# Binder design against a Luteibacter ABC transporter protein

The target is the ABC-2 type transport system ATP-binding protein from Luteibacter.

Target sequence: MAELILDGVRKGYGSRCVLRDATAVLRPGVHLIEGDNGVGKSTLLSIMSGTLAPTAGRVLLDGRDMFAKRPQRRRQLAFVPAEPTFFEGVTVSSALQLYLSLQGVRCVADPLDVADPFGLHQVSEFRFGDLSLGWRKRVLLHMALVTVAEFIVLDEPTVGLDQDAVRVLVELIRTQSVDRLIVLTCHEPSVLARAEPRRHQLESQPGGSILRS

Starting minibinder sequence: RFRLVAEDEDLAEKIKDFLNIILPSYELKVRSFKEDGVQRSYLEIEDVDDDVLSEIVKIFKKNGDGDGGSPDIKVYRVVGDEAVEYDILILLR

The predicted pose of the binder on its target:
Amino acid sequence: MAELILDGVRKGYGSRCVLRDATAVLRPGVHLIEGDNGVGKSTLLSIMSGTLAPTAGRVLLDGRDMFAKRPQRRRQLAFVPAEPTFFEGVTVSSALQLYLSLQGVRCVADPLDVADPFGLHQVSEFRFGDLSLGWRKRVLLHMALVTVAEFIVLDEPTVGLDQDAVRVLVELIRTQSVDRLIVLTCHEPSVLARAEPRRHQLESQPGGSILRS
Amino acid sequence: RFRLVAEDEDLAEKIKDFLNIILPSYELKVRSFKEDGVQRSYLEIEDVDDDVLSEIVKIFKKNGDGDGGSPDIKVYRVVGDEAVEYDILILLR
């Protein structure tokens, strides 16, 4: 059962302190990180996901320090950043096949036979360079949410999605959160109402932002 | 551990960002070295087996621009201070 502990997390860049103190215990369910633009939300989510090391403090996932000296492959984590980079020449089907292979699934004829909540079969043979931002986001969100990941971090996942895709996303967040930890940001929190997220405020303070739960 | 050498820093950064979606790691960073006066970029990947490495290589070799413009990557197995080029044709089978 995934539990994330932030213990005195600080992040600075030279003399600039972005996060002064992020301390919280996040248990399975849906967690919404709120705050003004520029307060450090993406920085905090990158630290939570294990892609950015904090300057001080600790990040523990199930009691284990995510930044211990011995790196561990974290197959049970997924992270969708706000502005993801895409390989424009890669097809949707190939990206999904790689993801399934990383999950230990072999000889899958059609990656979407199990589930296709975003309708990706319509674009499976398209290259990412031929897709709108909305379709690119649907692919990445499918990879993060329609999987075995127990800890999922989503930075502004609704940006680029039409109304129908947002409805699908919210339903996935709601249904996939039962025994999973989902942390996200969203400019329009009301769209998440059905998921009943626990809210955390990242507040700008002198000397850097602090996380209030 | 393995070293994936990409033809330029932009490609290496794209590989890093894609892998961090499904294999997030703070240790996955783009680094540089010079080979015969040419600057190259690479990633080091730890704790993956040959099957996972094969799938990573396939996505970057197989899904190039379709006219044979597949990204030019080379894979090295690193043991201690030595790096030996890995035969990626075996990995692609």
């Amino acid at each position: 059962m995934a539990e994330l502990i932030l213990d005195g997390v600080r992040k600075g860049y030279g003399s600039r302190c972005v996060l002064r103190d992020a301390t919280a215990v996040l248990r399975p369910g849906v967690h919404l990180i709120e705050g003004d633009n520029g307060v450090g939300k993406s920085t905090l989510l990158s630290i939570m996901s294990g892609t950015l090391a904090p300057t001080a403090g600790r990040v523990l996932l199930d009691g284990r320090d995510m930044f211990a000296k011995r790196p561990q492959r974290r197959r049970q984590l997924a992270f969708v950043p706000a502005e993801p980079t895409f390989f424009e020449g890669v097809t949707v089907s190939s990206a999904l096949q790689l993801y399934l292979s990383l999950q230990g699934v072999r000889c899958v004829a059609d990656p979407l036979d199990v589930a296709d909540p975003f309708g990706l079969h319509q674009v499976s043979e398209f290259r990412f360079g031929d897709l709108s931002l909305g379709w690119r986001k649907r692919v990445l969100l499918h990879m993060a949410l329609v999987t075995v990941a127990e800890f999922i971090v989503l930075d502004e996942p609704t940006v680029g999605l039409d109304q129908d895709a947002v409805r699908v996303l919210v339903e996935l967040i709601r249904t996939q959160s039962v025994d999973r930890l989902i942390v996200l940001t969203c400019h329009e929190p009301s769209v998440l109402a059905r998921a009943e997220p626990r809210r955390h405020q990242l507040e700008s303070q002198p000397g850097g932002s602090i996380l209030r739960s | 551990r393995f070293r994936l050498v990409a033809e330029d820093e932009d490609l290496a950064e794209k590989i890093k960002d894609f892998l961090n979606i499904i294999l997030p790691s703070y240790e996955l960073k783009v680094r540089s070295f010079k080979e015969d006066g040419v600057q190259r970029s690479y990633l080091e990947i730890e704790d993956v087996d040959d099957d996972v490495l094969s799938e990573i290589v396939k996505i970057f070799k197989k899904n190039g621009d379709g006219d044979g413009g597949s990204p030019d990557i080379k894979v090295y197995r690193v043991v201690g201070d030595e790096a030996v080029e890995y035969d990626i044709l075996i990995l692609l089978r």

All structures and outcomes here are computed predictions about the binding interface, not measurements.

## 1. Lys14Glu and Gly64Val

Binder Lys14, in helix 1, rests against target Thr85, while loop residue Gly64 has no stable partner. Which direction does predicted binding move with Lys14Glu and Gly64Val?

Nowhere; it stays about flat, and the starting sequence remains the working design. The variant cannot be placed reliably on the target, so the effect of the charge reversal is uncertain.

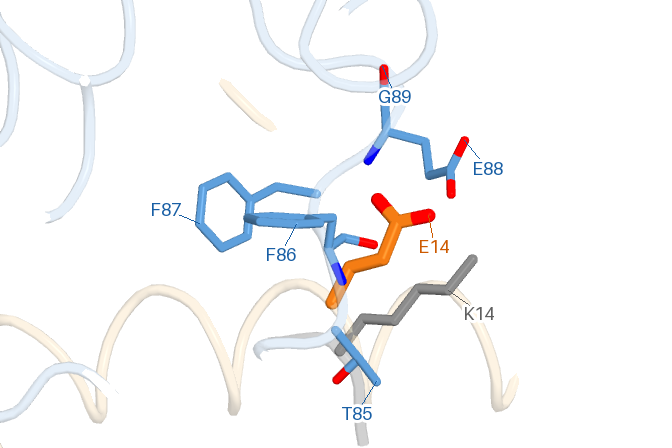
Lys14Glu near target Thr85 and Phe87, with the old side chain gray, the new one orange and target residues blue. Throughout, dashed lines are the polar contacts of just the one model drawn; the description keeps to bonds found in a majority of the models.

## 2. Glu46Asp and Val52Ile

Binder loop residue Glu46 grazes target Pro71, and Val52 in helix 2 meets target Leu102. Is the Glu46Asp, Val52Ile variant likely to gain or lose affinity?

Likely neither, and it is not kept. Asp46 has no lasting contact, and Ile52 still meets Leu102. Binder Ile56 gains target Leu98 as binder Glu55 loses target Ser101, perhaps an even trade.

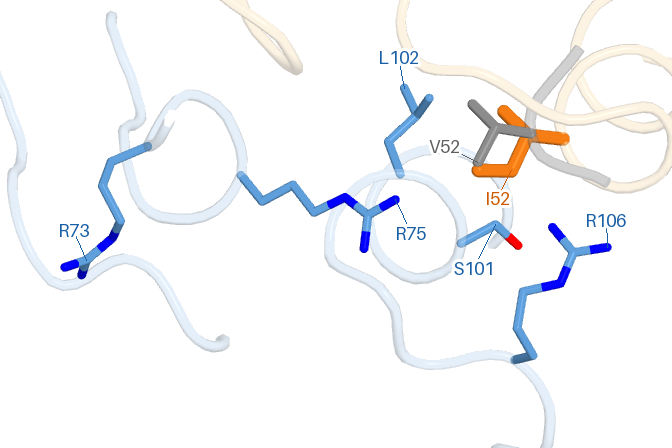
Val52Ile near target Ser101 and Leu102.

## 3. Leu11Ile, Tyr26Phe and Asp47Glu

Binder Leu11, in helix 1, touches target Phe87. In the binder's loops, Tyr26 lies against target Phe67 and shares a backbone hydrogen bond with target Gly50, while Asp47 skims target Pro71, Gln72 and Arg73. In which direction do these three changes push predicted binding?

It stays put, as does the working design. Each change conserves side-chain character, but the binding geometry is too uncertain to tell whether the contacts survive.

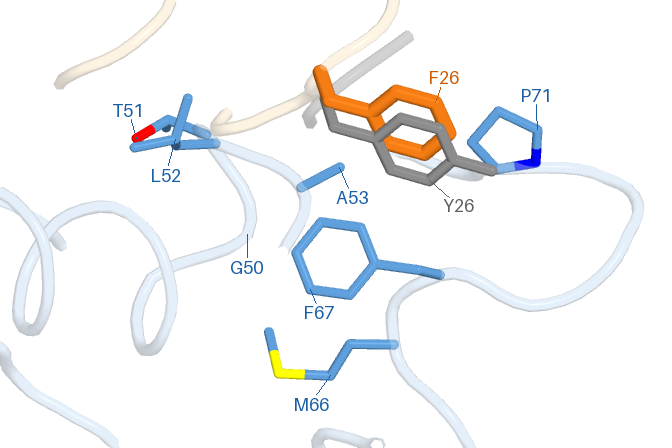
Tyr26Phe near target Gly50 and Phe67.

## 4. Glu55Met, Ile56Leu and Asp65Arg

In binder helix 2, Glu55 meets target Leu98 and Ser101, and Ile56 brushes the same leucine. Binder loop residue Asp65 just reaches target Arg127. Which way does predicted binding move with these changes?

It stays roughly level, and none is retained. With no dependable model of the complex, contacts cannot explain the result.

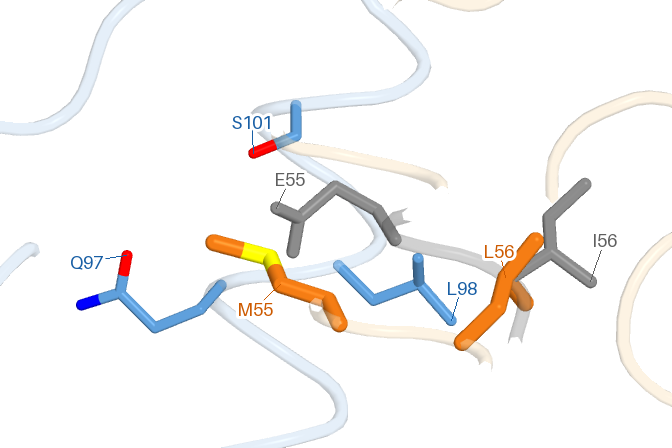
Glu55Met and Ile56Leu near target Leu98 and Ser101.

## 5. Ile22Glu and Glu55Asp

Binder Ile22, at the end of helix 1, nestles among target Tyr99, Leu102 and Met143. Binder Glu55 meets target Leu98 and Ser101. Is this variant likely to gain or lose affinity?

Likely to lose it, so both changes are dropped. No reliable placement emerges. Burying a carboxylate among hydrophobic side chains is a plausible cost, although shortening residue 55 may contribute.

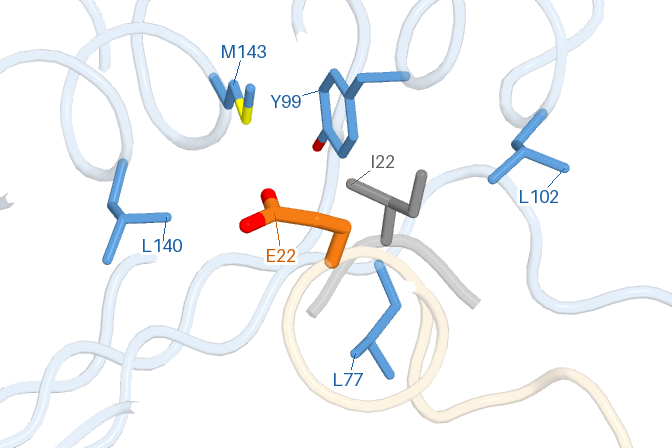
Ile22Glu near target Tyr99, Leu102 and Met143.

## 6. Asp17Glu and Val52Ala

Binder Asp17, in helix 1, touches and hydrogen-bonds to target Thr85, while binder Val52 meets target Leu102. Where do these changes push predicted binding?

Nowhere much, and the working design stands. Glu17 keeps both interactions, Ala52 touches target Ser101 and Leu102, and binder Ile56 gains target Leu98. Both positions seem to tolerate a modest difference in size.

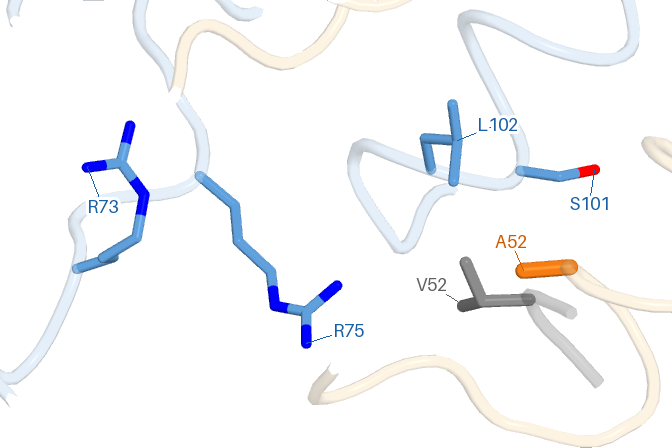
Val52Ala near target Ser101 and Leu102.

## 7. Lys14Leu and Leu23Trp

Binder Lys14 rests on target Thr85, and Leu23, in the loop after helix 1, on target Leu102. Which direction does predicted binding move with this pair?

It stays about flat, and neither change is kept. Leu14 switches to target Phe87, and Trp23 adds target Arg73 while holding Leu102, but binder Glu55 loses target Serine 101. The added hydrophobic bulk seems mainly to redistribute contact.

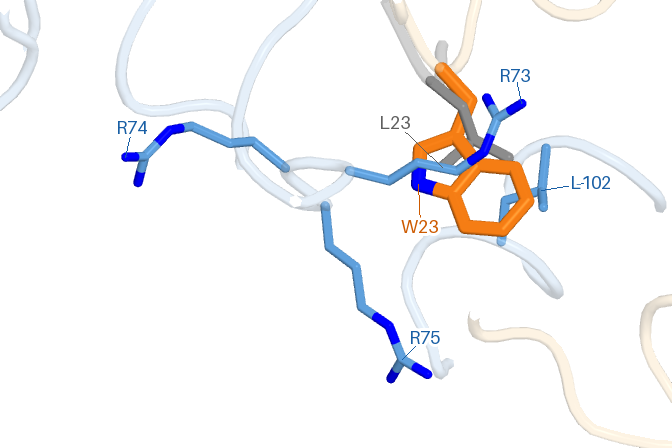
Leu23Trp near target Arg73 and Leu102.

## 8. Glu27Lys, Glu55Asn and Phe60Tyr

Binder loop residue Glu27 touches target Pro71. In helix 2, Glu55 meets target Leu98 and Ser101, and Phe60 meets target Phe87. Should this variant gain or lose affinity?

It is expected to lose affinity and is discarded. Its position on the target is uncertain. The reversed charge or a hydroxyl beside Phe87 could be costly, but the round isolates no single change.

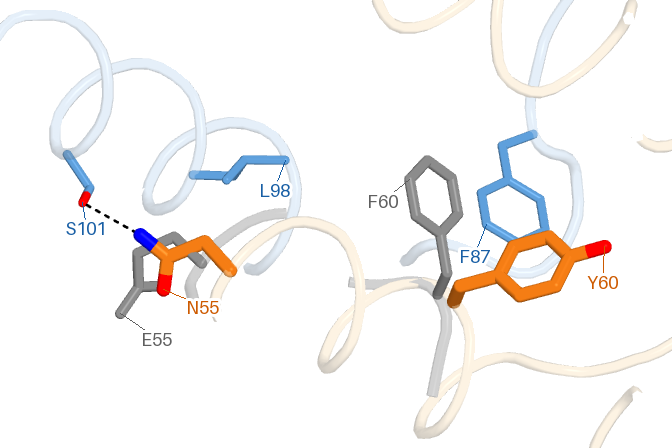
Glu55Asn and Phe60Tyr near target Phe87, Leu98 and Ser101.

## 9. Ile22Leu, Phe60Val and Asn63Asp

Binder Ile22 sits among target Tyr99, Leu102 and Met143. Binder Phe60 meets target Phe87, and loop residue Asn63 grazes target Gly89 and Val90. In which direction do these changes push predicted binding?

Upward, and all three enter the working design. Leu22 contacts target Leu98, Tyr99 and Leu102, and its backbone hydrogen-bonds to target Gln103. Val60 keeps Phe87, while Asp63 touches that ring and hydrogen-bonds to the target backbone at Glu88 and Gly89.

Binder Ile59 also gains Phe87, and binder Ile21 trades target Leu140 for Pro84, though target Thr85 loses its contact with binder Lys14 and its hydrogen bond with binder Asp17. A carboxylate suits backbone NH groups, so Asp63 may anchor this target loop, but credit cannot be divided.

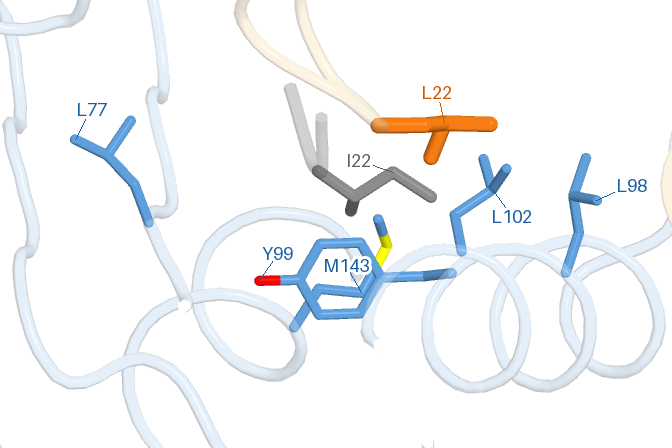
Ile22Leu near target Leu98, Tyr99 and Leu102.

## 10. Ser25Gly and Tyr26Arg

In the binder loop after helix 1, Ser25 skims target Gly50 and Thr51. Tyr26 bonds backbone to backbone with target Gly50 and leans on target Phe67. Which way does predicted binding move with both changes?

Upward, and both are carried forward. The Gly25 backbone hydrogen-bonds to target Arg74 and the backbone of target Ser49, while Arg26 keeps the Gly50 bond. Binder Glu27 gains target Leu52 and a bond to the target's Ala53 backbone. Binder Asp17 leaves target Thr85, and binder Leu22 loses its bond to target Gln103. Small, flexible glycine may let the loop settle closer, although it is not tested alone.

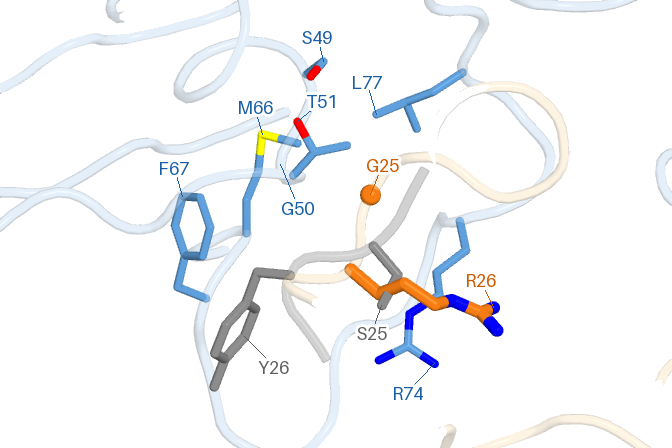
Ser25Gly and Tyr26Arg near target Ser49, Gly50, Phe67 and Arg74.

## 11. Arg26Glu and Glu46Asp

Binder Arg26 holds target Gly50 through its backbone, and binder Glu46 now brushes target Lys69. Is this variant likely to gain or lose affinity?

Likely neither; affinity probably holds, and the working design stays. Glu26 keeps the backbone bond and forms a salt bridge with target Arg73. Binder Leu23 and Ile45 also engage that arginine, and Asp46 grazes it, but binder Gly25 loses its bond to target Arg74. Since opposite charges fare alike, the backbone may matter most at position 26.

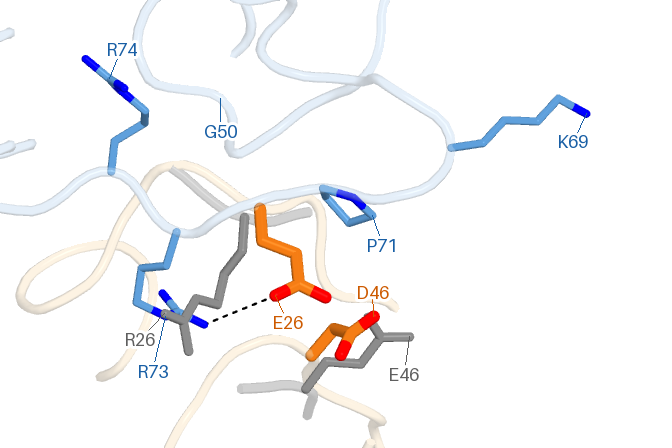
Arg26Glu and Glu46Asp near target Gly50, Lys69 and Arg73.

## 12. Leu23Met, Lys62Glu and Asp67Thr

Binder Leu23 touches target Leu102, Lys62 in helix 2 lies near the similarly charged target Arg127, and binder loop residue Asp67 has no stable partner. Which way do these changes push predicted binding?

Upward, and all three are kept. Met23 only brushes Leu102, Glu62 and Thr67 make no lasting contact, and binder Leu11 gains target Phe87. Relief of repulsion from Arg127 is a plausible reason, as the new contacts explain little.

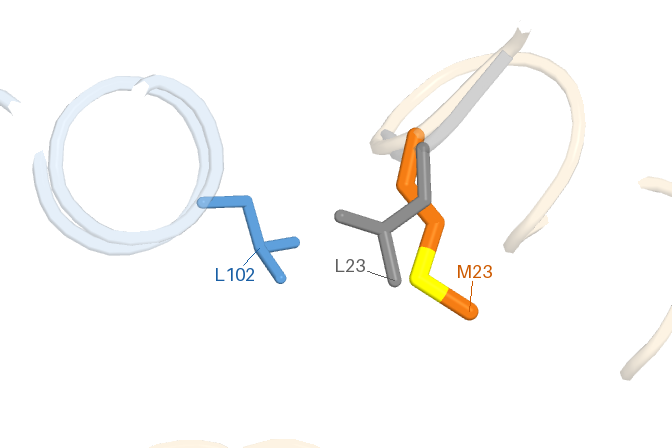
Leu23Met near target Leu102.

## 13. Lys14Ile and Leu22Tyr

Binder Lys14 now touches target Thr85 and Phe87, and binder Leu22 meets target Leu98, Tyr99 and Leu102. Which direction does predicted binding move with this pair?

Sharply downward, so neither is kept. Tyr22 adds target Ala95 and Met143, and binder Phe18 and Ile59 gain target Leu98. However, Ile14 retains only Phe87, and binder Leu11 and Ile15 lose that ring. The bulky tyrosine may fit only by disturbing the rest of helix 1.

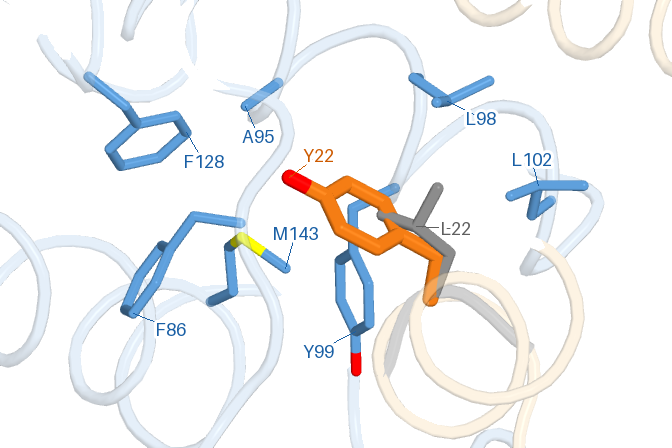
Leu22Tyr near target Ala95, Leu98, Tyr99, Leu102 and Met143.

## 14. Leu22Tyr, Gly25Ile and Leu28Pro

Binder Leu22 meets target Leu98, Tyr99 and Leu102. In the following loop, Gly25 hydrogen-bonds to target Ser49 and Arg74, and Leu28 grazes target Thr51. Is this variant likely to gain or lose affinity?

Likely to lose a great deal, and it is discarded. Tyr22 contacts target Tyr99, Leu102, Gln103 and Met143, Ile25 loses both bonds, and Pro28 still grazes Thr51. The binder shifts, gaining contacts with target Leu102 while its Leu11 and Ile15 again leave target Phe87. The repeated pattern implicates tyrosine, though a stiffer loop may add to the loss.

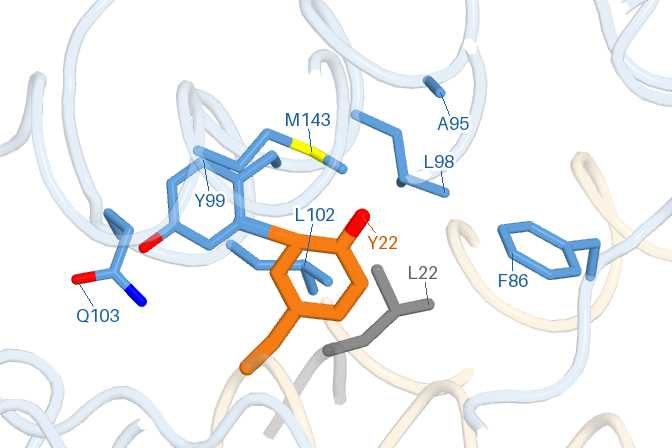
Leu22Tyr near target Tyr99, Leu102, Gln103 and Met143.

## 15. Val52Leu and Ser54Ala

In binder helix 2, Val52 meets target Leu102, and Ser54 has no regular partner. In which direction do these changes push predicted binding?

Upward, and both join the working design. Leu52 touches target Ser101 and Leu102, while Ala54 stays unengaged. Ala52 reaches the same pair in round 6 without benefit, so contacts alone do not explain the gain. Leucine and alanine both favor helices and may together steady helix 2.

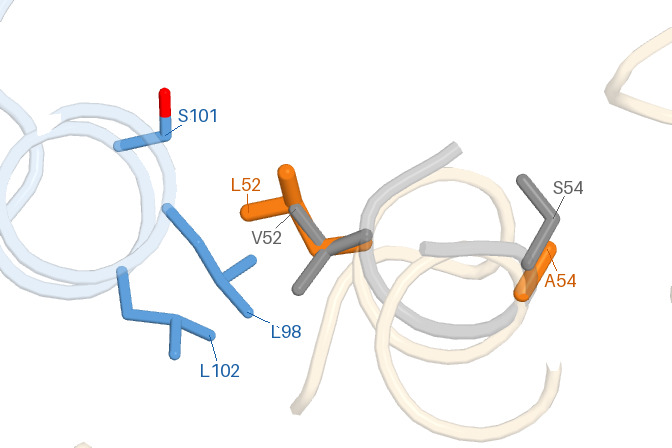
Val52Leu and Ser54Ala near target Leu98, Ser101 and Leu102.

## 16. Leu11Tyr and Arg26Tyr

Binder Leu11 rests on target Phe87, and binder Arg26 bonds to the backbone of target Gly50. Which way does predicted binding move with tyrosine at both positions?

Downward, so the working design stands. Tyr11 has no stable contact, while Tyr26 keeps the bond and touches target Pro71. Among other rearrangements, binder Ile21 loses target Phe86, and binder Leu22 trades target Leu102 for Met143. Losing the Phe87 contact may be the cost, but undoing part of round 10 could also matter.

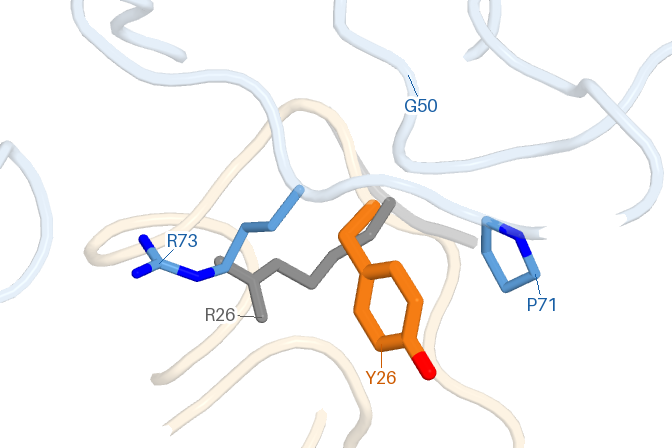
Arg26Tyr near target Gly50, Pro71 and Arg73.

## 17. Ile59Leu and Tyr86Phe

Binder Ile59, in helix 2, touches target Phe87 and Val90, while binder loop residue Tyr86 has no lasting contact. Should this variant gain or lose affinity?

It is predicted to lose affinity and is not kept. Leu59 holds Val90 but trades Phe87 for target Leu98, and binder Phe18 and Ile21 lose target Phe86. Binder Met23 gains target Leu102, and binder Asp47 forms a salt bridge with target Arg74, apparently without compensating. Isoleucine's branching may suit the Phe87 region better.

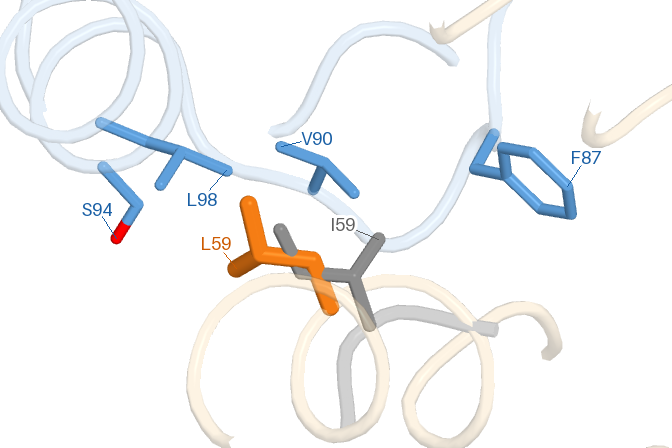
Ile59Leu near target Phe87, Val90 and Leu98.

## What the target wants

The best design is the working design from round 15, predicted to bind far better than the start. It carries Ile22Leu, Leu23Met, Ser25Gly, Tyr26Arg, Val52Leu, Ser54Ala, Phe60Val, Lys62Glu, Asn63Asp and Asp67Thr, and its interface is modelled with confidence.

Final sequence: RFRLVAEDEDLAEKIKDFLNILMPGRELKVRSFKEDGVQRSYLEIEDVDDDLLAEIVKIVKEDGDGTGGSPDIKVYRVVGDEAVEYDILILLR

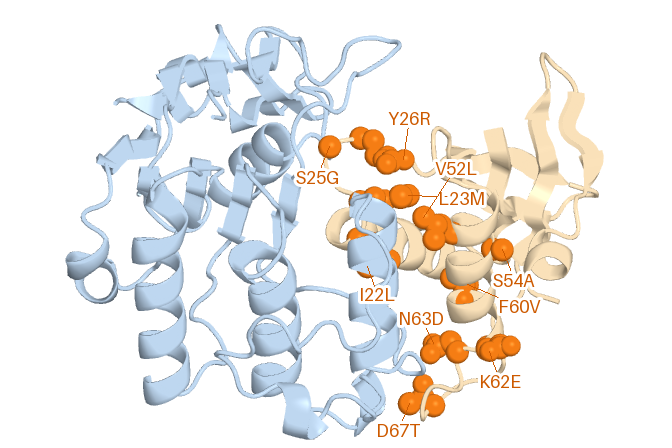
The final complex, with the target pale blue, the binder pale orange and side chains that differ from the start as orange spheres.

The predictions favor a hydrophobic cradle around target Phe87, built from binder Leu11, Ile15, Phe18, Ile59 and Val60, with binder Asp63 bonding to the adjoining target backbone and Ile21 covering target Pro81, Pro84 and Phe86. Along the target helix bearing Leu98 and Leu102, they favor aliphatic side chains: binder Leu22, Leu52 and Ile56. At target Ser49 to Ala53, they favor backbone hydrogen bonds from a binder loop with Gly25, either charge at position 26, and Glu27.

They disfavor variants with glutamate or tyrosine at binder position 22, isoleucine at 25, tyrosine at 11 or leucine at 59, and possibly positive charge near target Arg127. Because changes come in groups, each preference is an inference. The most consistent warning is that new contacts elsewhere do not rescue predicted binding when the cradle around target Phe87 loosens.